The binder covers a surface of 5-formyltetrahydrofolate cyclo-ligase, from a Flavobacteriaceae bacterium, made up of helices, loops and short stretches of strand. Every structure here is a model, and whether a mutation strengthens, weakens or preserves binding is computed, not measured.

The target sequence is: MKSENSKKALRNFFLNKRISLSDKTHEKKSFEITNHCLKLPIWEKDYFHLFLPIKRKAEIDTTLILTLLQGRDKQIIVPKIKGSRLESILLTDNTKLQINNWGIPEPEKGLILNPKQIDVVFIPLLIFDKKGNRVGYGKGYYDLLLTSCKPSVMKIGLSFFEAINKIEGVNSNDLILDYCVTPMGIKVF

The starting binder, a 66-residue miniprotein, is: MLVVLKELFIILYKRFRRNSRDERLIEFYRRILEDSEEDAEEIEVPEDDMLRLVSLIIEMFRRRIR

Modelled complex:
């Protein structure tokens, strides 16, 4: 089996493709994704877990989604890396953010919430497939987080790129997205 | 598109009217919404105005990280 659809090959290809976006295109596509998020069936929910973007990896700028969540008075939970896990930290107006060793803004400190309280998780990814599988950075942080969440948690990917047909090497235990939002619209699984 | 822009503008207005450092954004917001006849979802917002708002939101967030 050639490795071009392997998770490792897909990580390399799509990371490079994302990093090559001009700043103008990156901002425009981040806005388009945010606009489509308004149509997701999530706005009656209360607790939202939202990653803050890694600028060095050209992640979607979730600052726009953060602004919407704040304006709609949602409880916003942000990740803090602790060993091999993500802690779920409540973000308030008083929360101070620092850049960690991986270039990720994270809270200095804050109230740690039980992941069972989370209604919606926005999941960083590089690419996803037509079955709702995803390729992330390969550390398993979000798979571990999701096992700690309630079964009904809504799993939402954010992607600059459309789905590919199939990601090779997926485990049958891997968690499937419920939705993925691209600049073209919302994909449902 | 206009719906998400209006919501972002309103949020920024509320967050920054007590904080005069970004008065250019507040004045820009006021002119756009006050000059707009109505807020039909079909009203097209110039791409440059959209990108300007996006950039300001991103920059204000980055200023929070220190």
């Amino acid at each position: 089996m050639k490795s071009e659809n392997s998770k490792k090959a897909l990580r390399n290809f799509f990371l490079n493709k994302r990093i090559s976006l001009s700043d103008k295109t990156h901002e425009k596509k981040s806005f388009e994704i945010t606009n489509h998020c308004l149509k997701l069936p999530i706005w009656e929910k209360d607790y939202f877990h939202l990653f803050l973007p890694i600028k060095r990896k050209a992640e979607i700028d979730t600052t726009l989604i953060l602004t919407l969540l704040q304006g709609r008075d949602k409880q916003i939970i942000v990740p803090k890396i602790k060993g091999s896990r993500l802690e779920s930290i409540l973000l308030t107006d008083n929360t101070k953010l620092q850049i960690n060793n991986w270039g990720i803004p994270e809270p200095e400190k804050g109230l740690i919430l039980n992941p069972k309280q989370i209604d919606v998780v926005f999941i960083p990814l590089l690419i996803f497939d037509k079955k709702g599988n995803r390729v992330g950075y390969g550390k398993g942080y979000y798979d571990l987080l999701l096992t700690s969440c309630k079964p009904s948690v809504m799993k939402i990917g954010l992607s600059f790129f459309e789905a590919i047909n199939k990601i090779e090497g997926v485990n049958s235990n891997d968690l499937i997205l419920d939705y993925c939002v691209t600049p073209m619209g919302i994909k449902v699984f | 598109m206009l719906v998400v822009l209006k919501e972002l503008f309103i949020i920024l207005y509320k967050r920054f009217r007590r904080n005069s450092r970004d008065e250019r954004l507040i004045e820009f917001y006021r002119r756009i919404l006050e000059d707009s006849e109505e807020d039909a979802e079909e009203i097209e917002v110039p791409e440059d105005d959209m990108l300007r708002l996006v950039s300001l939101i991103i920059e204000m967030f980055r200023r929070r990280i220190r």

Do I11V and F61V, in the binder's first and third helices, improve binding? Neither original residue has known contacts, because the starting design cannot be placed reliably on the target. No, predicted binding is worse. Both mutations trim hydrophobic side chains, but the variant cannot be placed either, so no contact explains the loss.

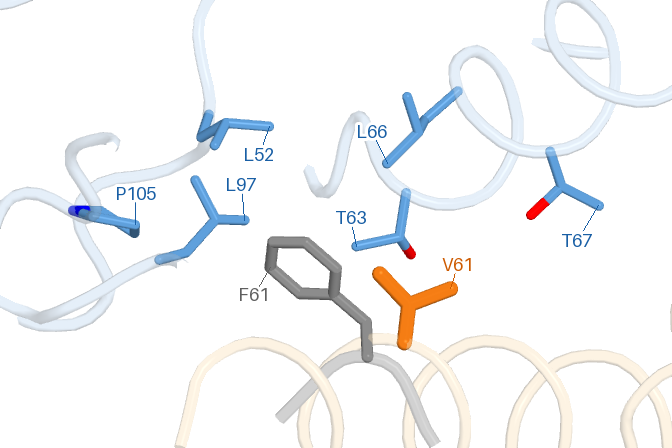
Binder mutation F61V near target L52, T63, L66 and L97, with the old side chain gray, the new one orange and target residues blue. Only one of the repeated predictions is pictured each time, with dashes for its possible hydrogen bonds; only those that persist from model to model count as bonds in the text.

Do V4T in the binder's first strand and E47K in its third helix favour binding or disfavour it? Again, the old residues have no established partners. The prediction disfavours them. One adds a hydroxyl and the other reverses a charge, but with the placement still uncertain, the cause is unclear.

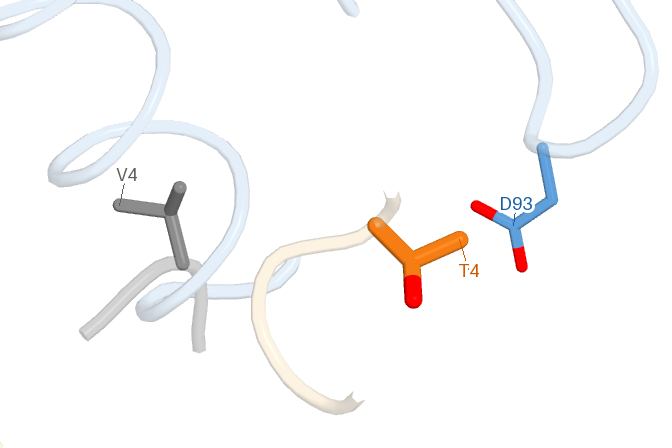
V4T and target D93, with the old binder laid onto the new pose.

What would you expect from E7I in the first helix and L51Q in the third, two more positions without known contacts? Expect weaker binding, going by the model. The pair removes a charge and moves a hydrophobic side chain between helices, yet no dependable interface emerges to interpret. The starting design stays in place.

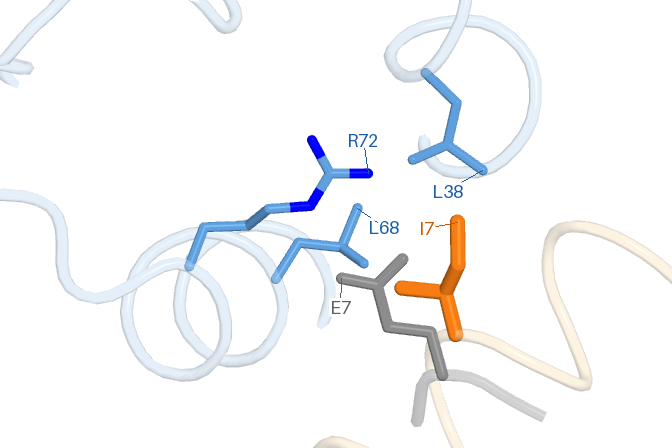
E7I near target L38, L68 and R72.

What is the outcome of V4I and L5S in the first strand, L8I in the first helix and E27A in the second? None of the old residues has a known partner. A large predicted improvement, and all four are carried forward. The binder now has a defined position: its I4 rests on target F31, its I8 nestles among target F31, T34, N35 and L38, and its S5 backbone hydrogen-bonds to target N35. Binder A27 makes no consistent contact. Covering the exposed aromatic ring plausibly helps, though no single mutation can take the credit.

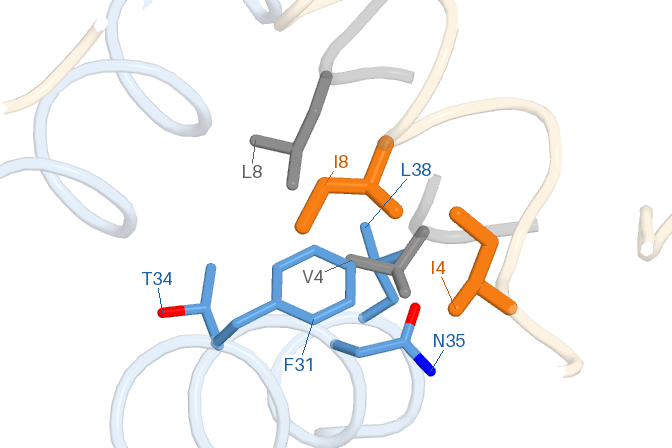
L8I and V4I beside target F31, T34, N35 and L38, with the old binder laid onto the new pose.

Do L51Q, V54W and F61L in the third helix, with I65L in the following loop, improve binding? Binder L51 lies along target K24 and K28, and V54 meets target F31 and L64. Binder F61 sits among target L52, T63, L66 and L97, while I65 covers target L97, Q98, I99 and P105. No, predicted binding is far worse. The binder loses its defined position altogether. Tryptophan may be too bulky for valine's space, but four hydrophobic contact sites change at once.

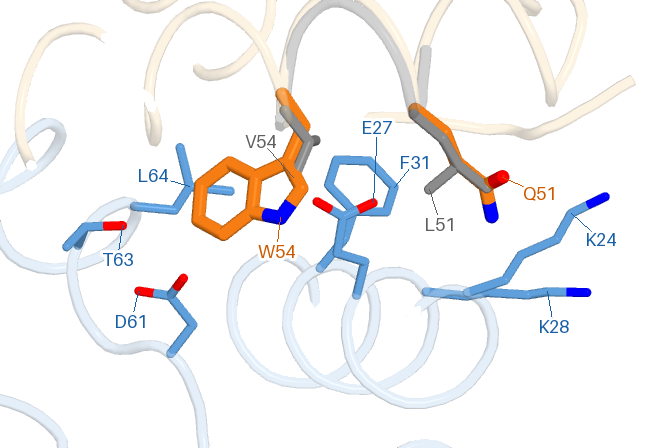
V54W and L51Q near target K24, K28, F31 and L64.

Do L2M in the first strand and M50L in the third helix favour binding or disfavour it? Binder L2 has no lasting contact, while M50 touches target F31. The prediction favours them, and both join the best design so far. Binder L50 keeps the contact with F31, and M2 now reaches target K28 and F31. Methionine's long, flexible chain may extend the nonpolar cover around the ring.

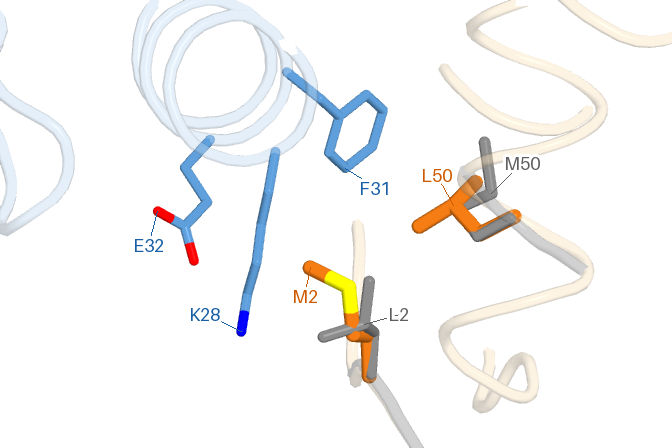
L2M and M50L near target K28, F31 and E32.

What would you expect from R15W in the first helix together with F61V? Binder R15 leans on target T67 and hydrogen-bonds to Q70, and F61 occupies the hollow formed by target L52, T63, L66 and L97. Expect weaker binding, the model suggests. Binder W15 keeps T67 but loses the hydrogen bond, V61 reaches only T63, and I11 and L12 slip off T67. Valine is probably too small to fill the hollow, although the tryptophan may share the blame.

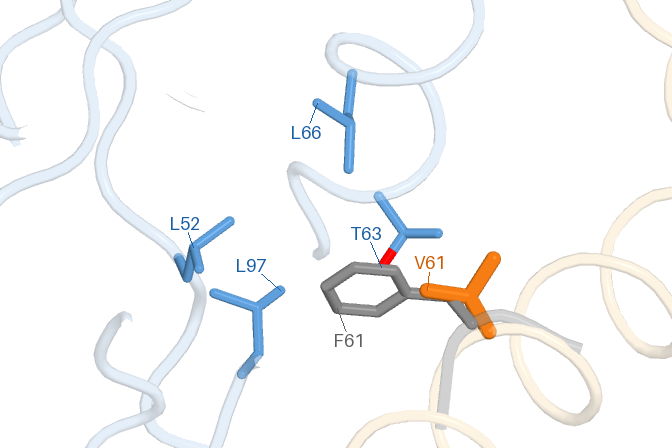
F61V among target L52, T63, L66 and L97.

What is the outcome of I8L with I65M? Binder I8 touches target F31, T34, N35 and L38, and I65 spans target L97, Q98, I99 and P105. No meaningful shift is predicted, so neither is kept. Binder L8 trades F31 for target L68, M65 gives up Q98, and R66 loses its backbone hydrogen bond to target L97. Both sites seem to accept a similar hydrophobic side chain, perhaps helped by new contacts elsewhere.

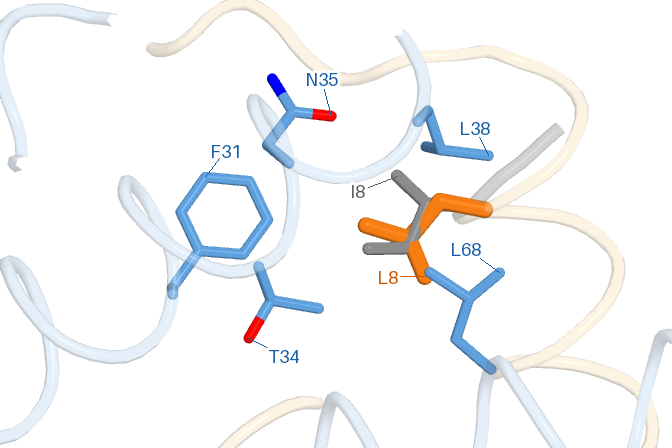
I8L beside target F31, T34, N35, L38 and L68.

Do V3K in the first strand and R24E in the second helix improve binding? Neither old residue stays in touch with the target. No, the prediction is roughly neutral, and they are left out. Binder K3 only grazes target N35, and binder E24 has no regular partner. These charges probably sit too far from the interface to matter.

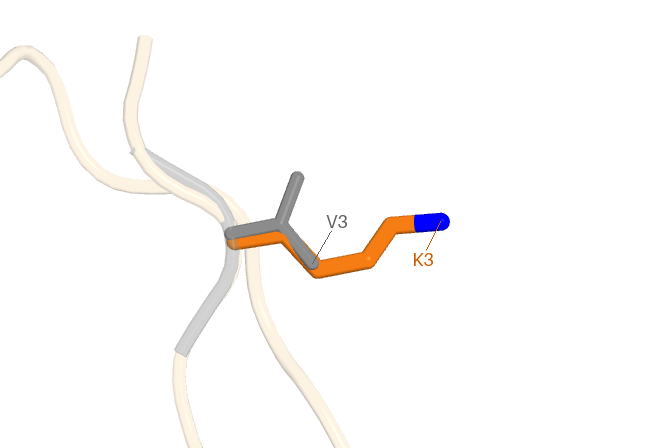
V3K, with no target residue close enough to be drawn.

Do L12F in the first helix and I58R in the third favour binding or disfavour it? Binder L12 contacts target F31 and T67, and I58 lies against target E27 and D61. Neither, it seems from the model, and the best design so far stands. Binder F12 adds target L64, and R58 forms a salt bridge with target E27. However, binder S55 loses its hydrogen bond to that glutamate and R62 its salt bridge to target D61, so gains and losses may cancel.

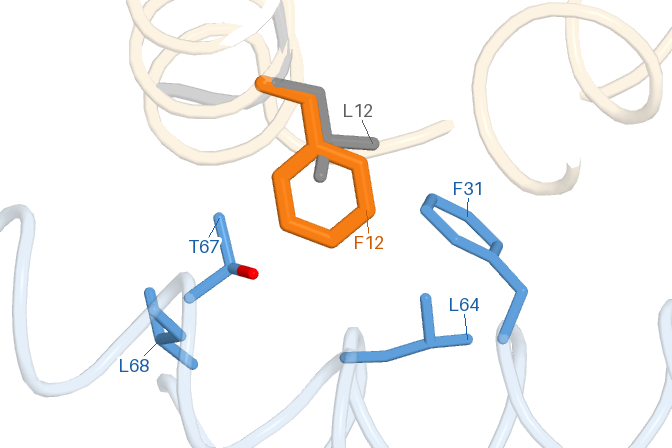
L12F near target F31, L64, T67 and L68.

What would you expect from I8L, R15K, I58A and, in the end loop, R66Q? Binder I8 sits by target F31, T34, N35 and L38, R15 by target T67 and Q70, and I58 by target E27 and D61. The R66 backbone bonds to that of target L97. Expect roughly unchanged binding in the model, so none is carried forward. Binder L8 again swaps F31 for L68, K15 loses the Q70 hydrogen bond, and A58 only brushes target D61 and T63. Binder Q66 keeps the backbone bond, which needs no particular side chain. A new salt bridge from binder E47 to target K24 may offset the losses.

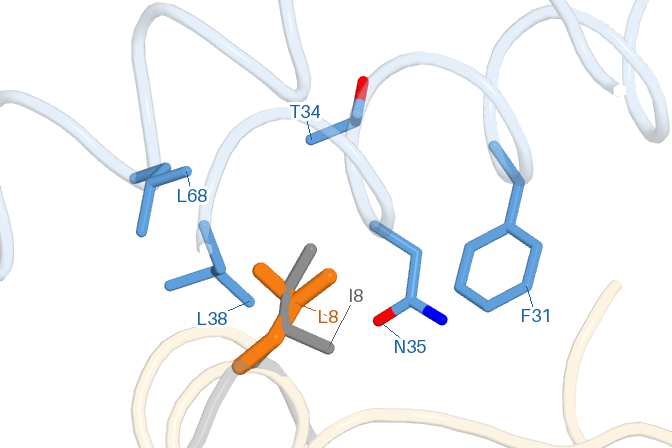
I8L among target F31, T34, N35, L38 and L68.

What is the outcome of E7K with S55T, R62M and R64K in the third helix? Binder E7 forms a salt bridge with target R72, and S55 hydrogen-bonds to target E27. Binder R62 pairs with target D61, close to the like charge of target K55, and R64 hydrogen-bonds to the backbone of target T92 and T95. A large predicted reduction. Binder T55 keeps its bond, but K7 only skims target L38, M62 and K64 disengage, and I8 and L12 leave target F31. Losing several polar anchors together is the likely cause, and lysine may be unable to copy arginine's multiple hydrogen bonds.

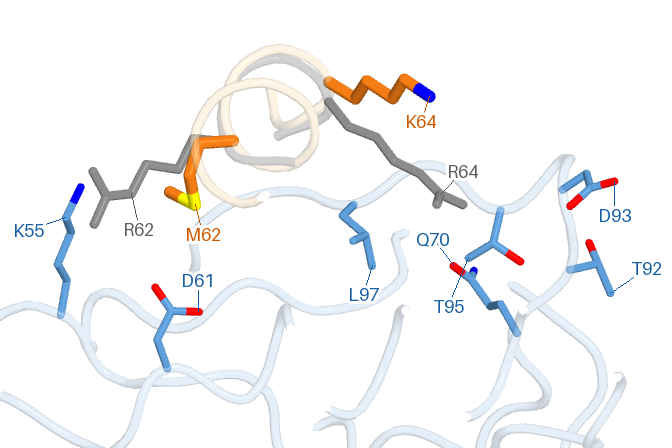
R64K and R62M near target K55, D61, T92 and T95.

Do I57Y and F61N, both in the third helix, improve binding? Binder I57 touches target T67, and F61 fills its hollow between target L52, T63, L66 and L97. No, predicted binding is far worse. Binder Y57 adds target T63 and L64 and hydrogen-bonds to T67, but N61 retains only T63, and I8 loses target F31 and T34. A small polar amide probably suits the leucine-lined hollow poorly, though the bulky tyrosine could also displace the binder.

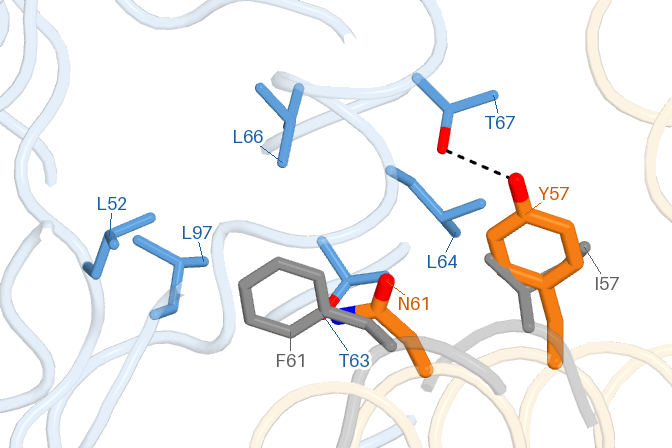
I57Y and F61N near target L52, T63, L64, L66, T67 and L97.

Do I4Q and L50M favour binding or disfavour it? Both binder residues currently rest on target F31. Neither, according to the prediction, so they are not adopted. Binder Q4 and M50 both keep that contact, glutamine presumably through its methylene groups. Restoring M50 at no evident cost hints that L2M mattered more in the earlier pair, though I4Q clouds the comparison.

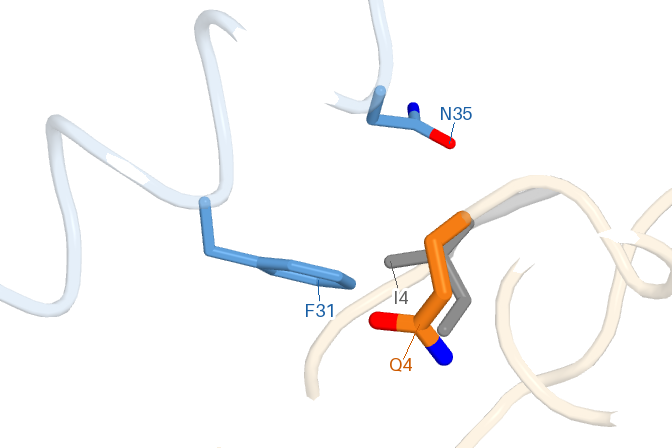
I4Q beside target F31 and N35.

What would you expect from E7K with R64V? Binder E7 pairs with target R72, and R64 bonds to the backbone of target T92 and T95. Expect weaker binding, as modelled. Binder K7 puts a positive charge beside R72, V64 makes only glancing contact with target L97, and I8 and L12 lose target F31. Charge repulsion and valine's lack of side-chain hydrogen bonds could both contribute.

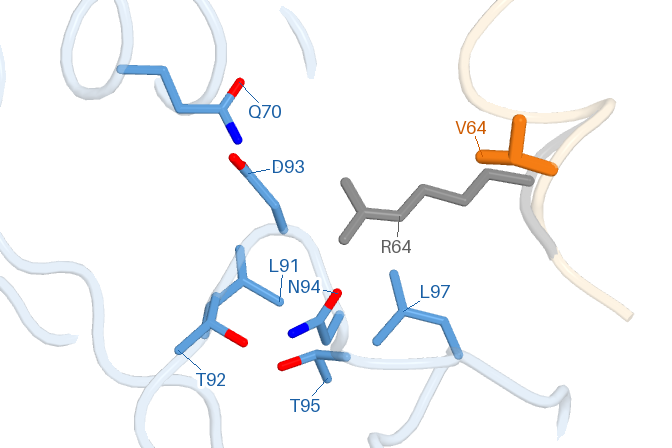
R64V near target T92, T95 and L97.

Which design is best overall? The one carrying L2M, V4I, L5S, L8I, E27A and M50L, which has a confidently modelled interface and is predicted to bind far better than the start.

Its sequence is: MMVISKEIFIILYKRFRRNSRDERLIAFYRRILEDSEEDAEEIEVPEDDLLRLVSLIIEMFRRRIR

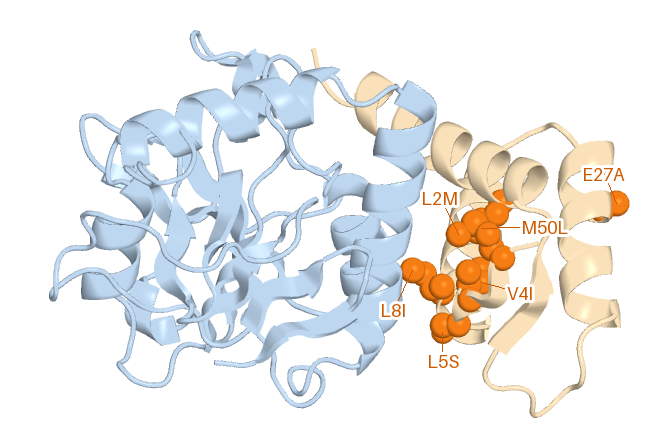
The final complex, with the target pale blue, the binder pale orange and side chains that differ from the start as orange spheres.

What does this target want from a binder? The predictions favour a nonpolar cluster around target F31, supplied by binder M2, I4, I8, L12, L50 and V54, with room for leucine at 8, phenylalanine at 12, glutamine at 4 or methionine at 50. They also favour F61 in the leucine-lined hollow, and isoleucine or methionine at binder 65 over target L97, I99 and P105. Around these, they favour an acid at binder 7 facing target R72 and arginine at binder 64 reaching the backbone of target T92 and T95. Binder positions 3, 24, 58 and 66 look more forgiving.

The changes to avoid are smaller or polar side chains at binder 61, lysine at 7, replacement of R64 and possibly a bulky ring at 54. Each was tried only alongside other mutations, so these warnings remain inferences.